Nanobody substitutions against a helix-turn-helix protein

The target is a helix-turn-helix protein from Lactobacillales.

Target sequence: MPIDQMMTLKSLRVRIGMTQQAVANEIGVDRQTIGRWEKDSSSMPVKFMYSFSKLYKYPMDRIFFGDSIALSDKIK

Starting nanobody, numbered sequentially along the chain: QLQLVESGGGLVQAGGSMRLSCAASGSISTYVMGWHRQAPGKQRELVAAINSGGTYYDDSVKGRFTISRDNTKNTVYLQMNSLKVEDTAVYYCARLNSYNPSYDYWGQGTQVTVSS

All structures and binding outcomes here are computed predictions; none comes from an experiment.

Step 1. What is the predicted verdict on the binder substitution A49I: tighter, looser or the same binding?

Result: Much looser, and the starting nanobody remains the working design. In CDR2, A49 rests against target M49. Isoleucine yields no reliable model of the complex, perhaps because it needs more room.

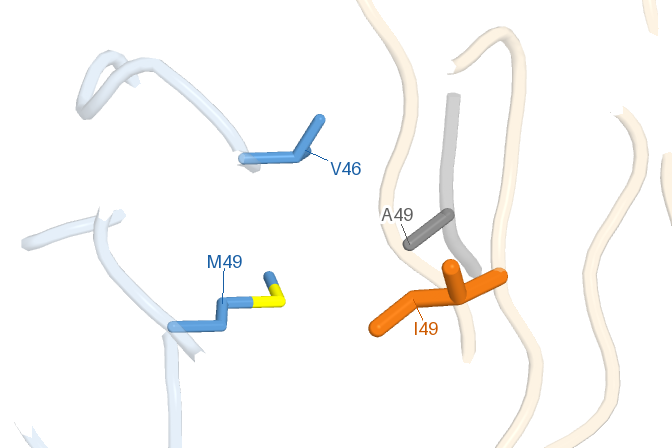
A49I near target V46 and M49, with the old side chain gray, the new one orange and target residues blue. Dashes in these pictures mark polar contacts in a single prediction; the discussion ignores those that don't recur across predictions.

Step 2. Would a variant with V32F and Y56N be expected to bind more weakly than the working design, or more strongly?

Result: More strongly, most likely, and both substitutions are kept. In CDR1, F32 retains valine's contacts with target M60 and D61 and adds M49 and F65, plausibly filling a hydrophobic patch. In CDR2, N56 trades tyrosine's hydrogen bonds to the target backbone at F65 and G66 for bonds at S41 and M44. Neither change can be credited alone.

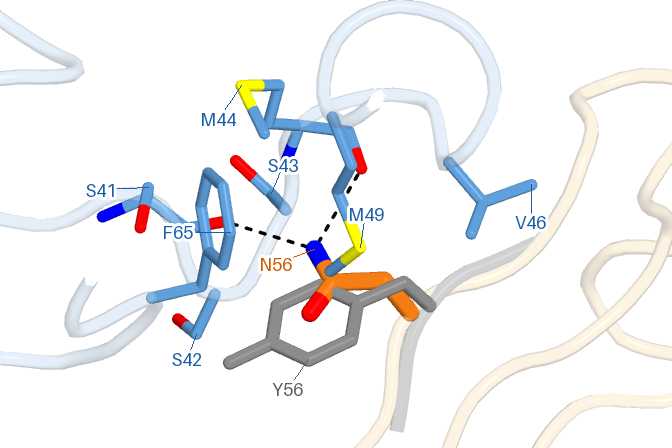
Y56N near target S41, M44, V46, M49 and F65.

Step 3. Do S52W, N56M and Y57S make the modelled binder stick better?

Result: No, predicted binding is far worse, and they are dropped. No dependable complex emerges. Methionine cannot reproduce the hydrogen bonds from N56 to the target backbone, though any of these CDR2 changes could be responsible.

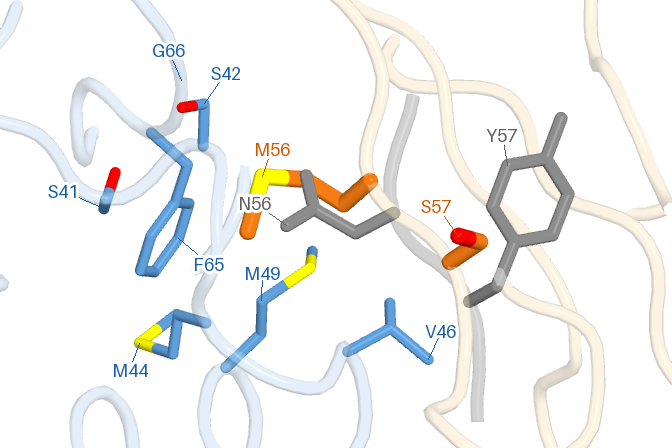
N56M and Y57S near target S41, M44 and V46.

Step 4. With S52N, N97K and D104P, is predicted binding tighter, looser or the same?

Result: Tighter, and all three carry forward. S52 touched target I3, whereas N52 touches target M6 and hydrogen-bonds to the M1 backbone. In CDR3, K97 gains a backbone-to-backbone bond with target M60, and nearby R95 forms a salt bridge with target D61. Position 104 has no lasting contact before or after. The individual contributions are unresolved.

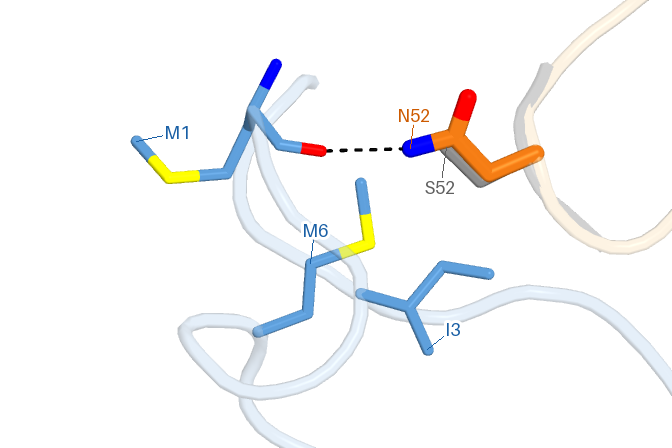
S52N near target M1, I3 and M6.

Step 5. Should we expect N51T to weaken binding or strengthen it?

Result: Most likely it strengthens it, and T51 joins the working design. Both residues only graze target M49 and F65, so direct contacts do not explain the gain. Elsewhere, binder N56 adds a hydrogen bond to the target S42 backbone, suggesting an indirect effect.

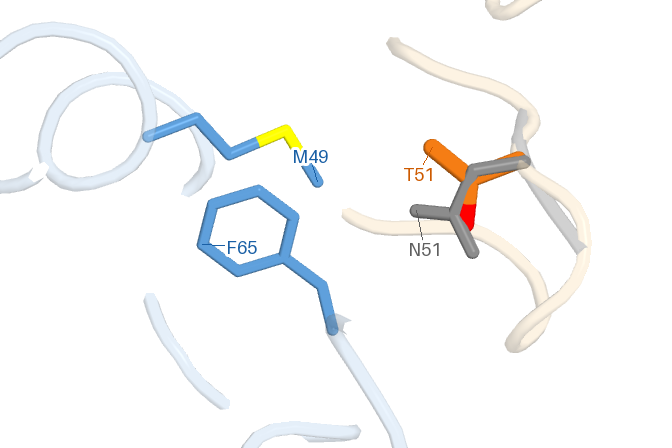
N51T near target M49 and F65.

Step 6. Do Y57L, L96Y and Y99L improve the predicted grip on the target?

Result: No, they worsen it and are set aside. L57 keeps its backbone bond to target V46, and Y96 adds a hydrogen bond to target Y50. However, L99 loses tyrosine's packing against target S53, K54 and K57, and the binder's R95 salt bridge disappears. These losses may outweigh the gains.

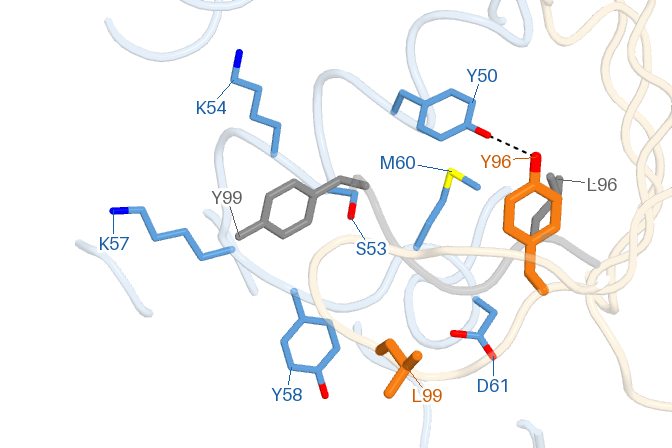
L96Y and Y99L near target Y50, S53, K54, K57 and M60.

Step 7. What is the computed verdict on G54N, K97D and Y99S: tighter, looser or the same?

Result: Looser, so none is kept. N54 gains a hydrogen bond to the target S42 backbone, but S99 loses steady contact and D97 loses the backbone bond to target M60. That aspartate also lies near target D61, where like charges may repel.

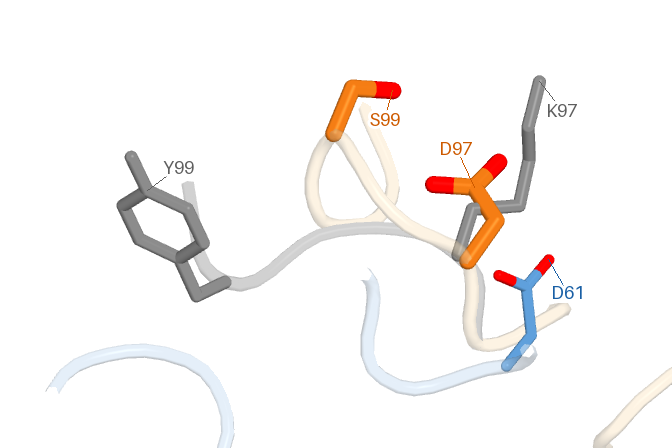
Y99S and K97D with target D61, the old binder laid onto the new pose.

Step 8. Would the F32E variant be predicted to bind more weakly or more strongly?

Result: Far more weakly, with no convincing bound arrangement, so F32 stays. Its ring lies against target M6, M60, D61 and F65. Glutamate probably suffers from bringing a negative charge into a mostly oily patch beside an aspartate.

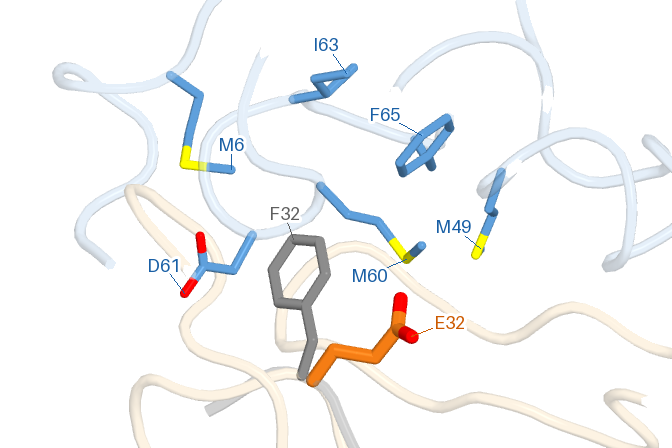
F32E laid onto the earlier design's pose, near target M6, M60, D61 and F65.

Step 9. Are G53F, Y57N and L96D predicted to help the binder stick?

Result: No, modelled binding is much worse, and they are discarded. F53 reaches target I3 and F64, and N57 keeps its backbone bond. D96 hydrogen-bonds to target Y50 while binder H36 loses its bond there. Placing a charge against target M60 may be costly, as may removing the binder's ring at 57.

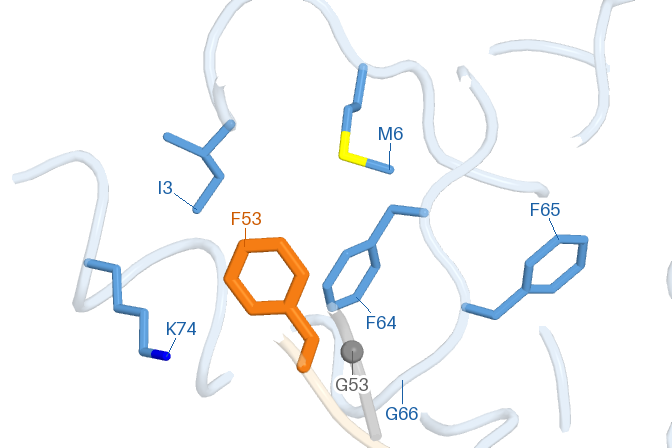
G53F near target I3, F64, F65 and G66.

Step 10. Do T30F, G54Y and Y99D leave predicted binding tighter, looser or the same?

Result: Looser, and the working design stands. F30 preserves the backbone bond to target M1, and Y54 adds packing against target S42, F64, G66 and D67. Yet D99 loses tyrosine's contacts and binder K97 lets go of target M60 and D61. Added CDR2 contact seems not to offset the CDR3 losses.

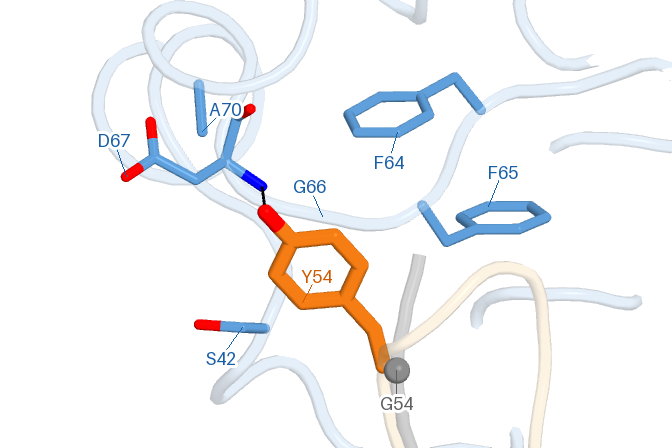
G54Y near target S42, F64, G66 and D67.

Step 11. Would you expect weaker or stronger binding from N56D with Y57D?

Result: Much weaker, most likely, so both are dropped. No trustworthy complex is predicted. Aspartate lacks the amide with which N56 can donate hydrogen bonds to the target backbone, a plausible cause that cannot be separated from the loss of binder Y57.

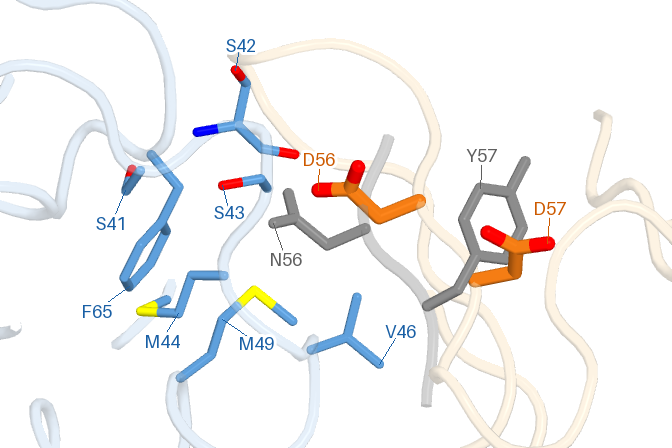
N56D and Y57D near target S41, S42, M44 and V46.

Step 12. Does R95K make the modelled binder hold on better?

Result: No, predicted binding stays roughly where it was, and R95 is retained. Lysine loses the salt bridge to target D61, which suggests that this pairing contributes little.

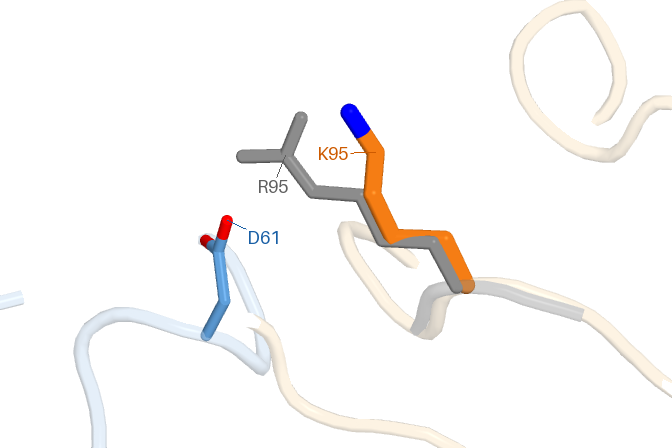
R95K near target D61.

Step 13. Give a prediction for F32V with G53V: tighter, looser or the same?

Result: Looser, and neither is adopted. V53 gains contact with target I3 and F64, but V32 no longer reaches target M6 and F65. This fits a preference for a large hydrophobic residue at binder position 32, although V53 may share the blame.

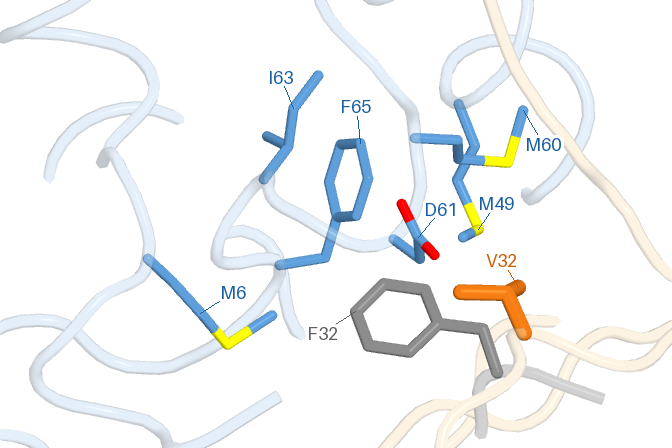
F32V near target M6, M60, D61 and F65.

Step 14. Would N52V, N56V and Y57V weaken or strengthen predicted binding?

Result: They weaken it greatly and are left behind. V52 nestles against target I3, M6 and F64, and V57 keeps its backbone bond. V56 still touches target V46 and M49 but loses asparagine's hydrogen bonds, so packing alone may be insufficient there.

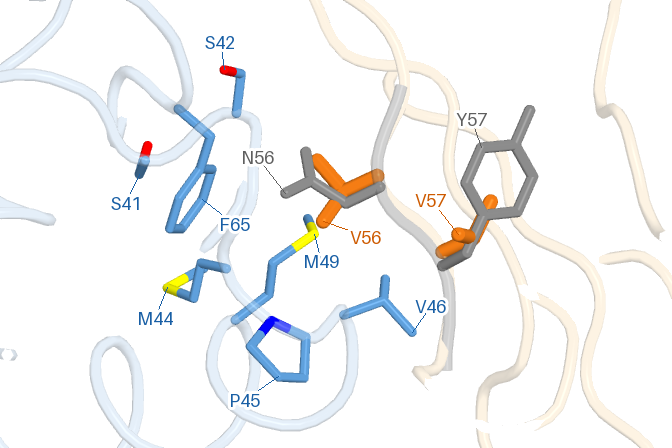
N56V and Y57V near target S41, S42, M44, V46 and M49.

Step 15. Is N52S expected to make the binder stick better?

Result: No, predicted binding is about the same, and N52 stays. Serine gives up the hydrogen bond to target M1 and touches target M6 instead of I3. That bond appears dispensable.

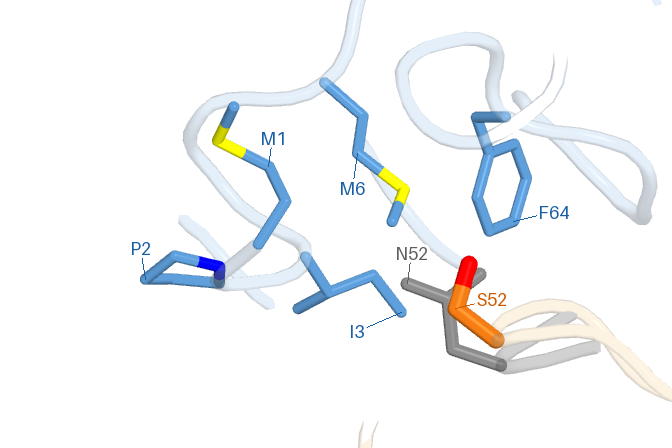
N52S near target M1, I3 and M6.

Step 16. For N52V, Y57F and K97N, is computed binding tighter, looser or the same?

Result: About the same, so the working design is unchanged. V52 exchanges the bond to target M1 for wider hydrophobic contact, while N97 only brushes target M60 and D61. F57 keeps the backbone bond to target V46. Tyrosine's hydroxyl seems unnecessary there, though opposing effects could cancel.

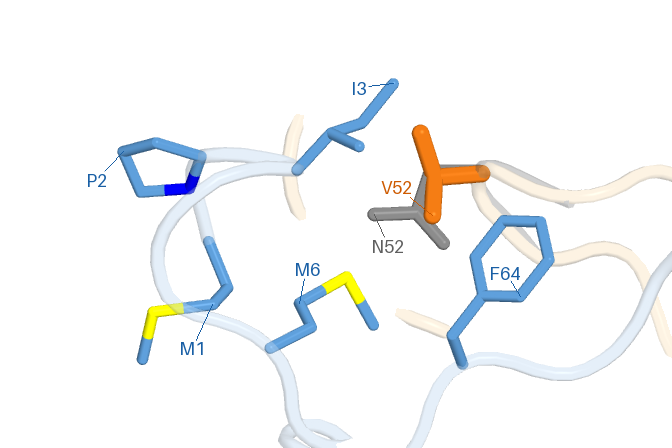
N52V near target M1, I3, M6 and F64.

Step 17. Would T51R with N56K be expected to bind more weakly or more strongly?

Result: Far more weakly, most likely, and neither is kept. R51 hydrogen-bonds to the target backbone at I63, and K56 bonds at target S41 and S42 but no longer M44. Binder A49 loses target M49. The contacts do not clearly explain so large a drop; the long, charged side chains may be hard to bury.

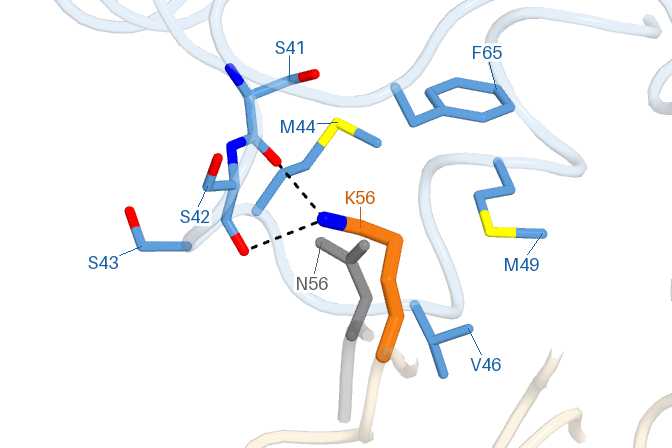
N56K near target S41, S42, M44, M49 and F65.

Step 18. Do Y57N and L96K improve predicted binding?

Result: No, they make it far worse and are rejected. N57 keeps its backbone bond, and K96 touches target D61 as well as M60, but binder F32 loses target M6 and F65. The missing ring or the charge beside methionine may disturb the fit.

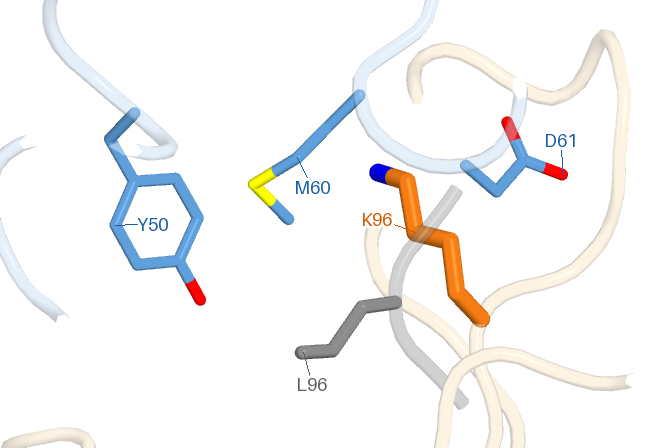
L96K near target Y50, M60 and D61.

The best design overall is the working design from step 5, carrying V32F, N51T, S52N, Y56N, N97K and D104P. It is predicted to bind far better than the starting nanobody, with a confidently modelled interface.

Final sequence: QLQLVESGGGLVQAGGSMRLSCAASGSISTYFMGWHRQAPGKQRELVAAITNGGTNYDDSVKGRFTISRDNTKNTVYLQMNSLKVEDTAVYYCARLKSYNPSYPYWGQGTQVTVSS

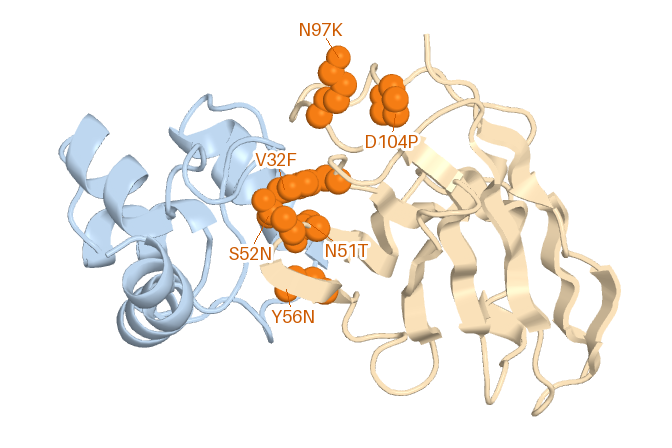
The final complex, with the target pale blue, the binder pale orange and side chains that differ from the start as orange spheres.

The predictions favor a binder with a large hydrophobic side chain at 32, against target M6, M60 and F65, a small one at 49, and threonine over asparagine at 51. Combined substitutions suggest, less firmly, a neutral amide at 56 for the target backbone at S41, S42 and M44, an aromatic ring at 57, leucine at 96 against target M60, and tyrosine at 99 against target S53, K54 and K57.

Binder positions 52 and 95 tolerate modest changes. The predictions argue against extra bulk at 49, glutamate at 32 and, probably, charges at 56 or 96. They also discourage gaining new contacts at the expense of the central packing and backbone hydrogen bonds.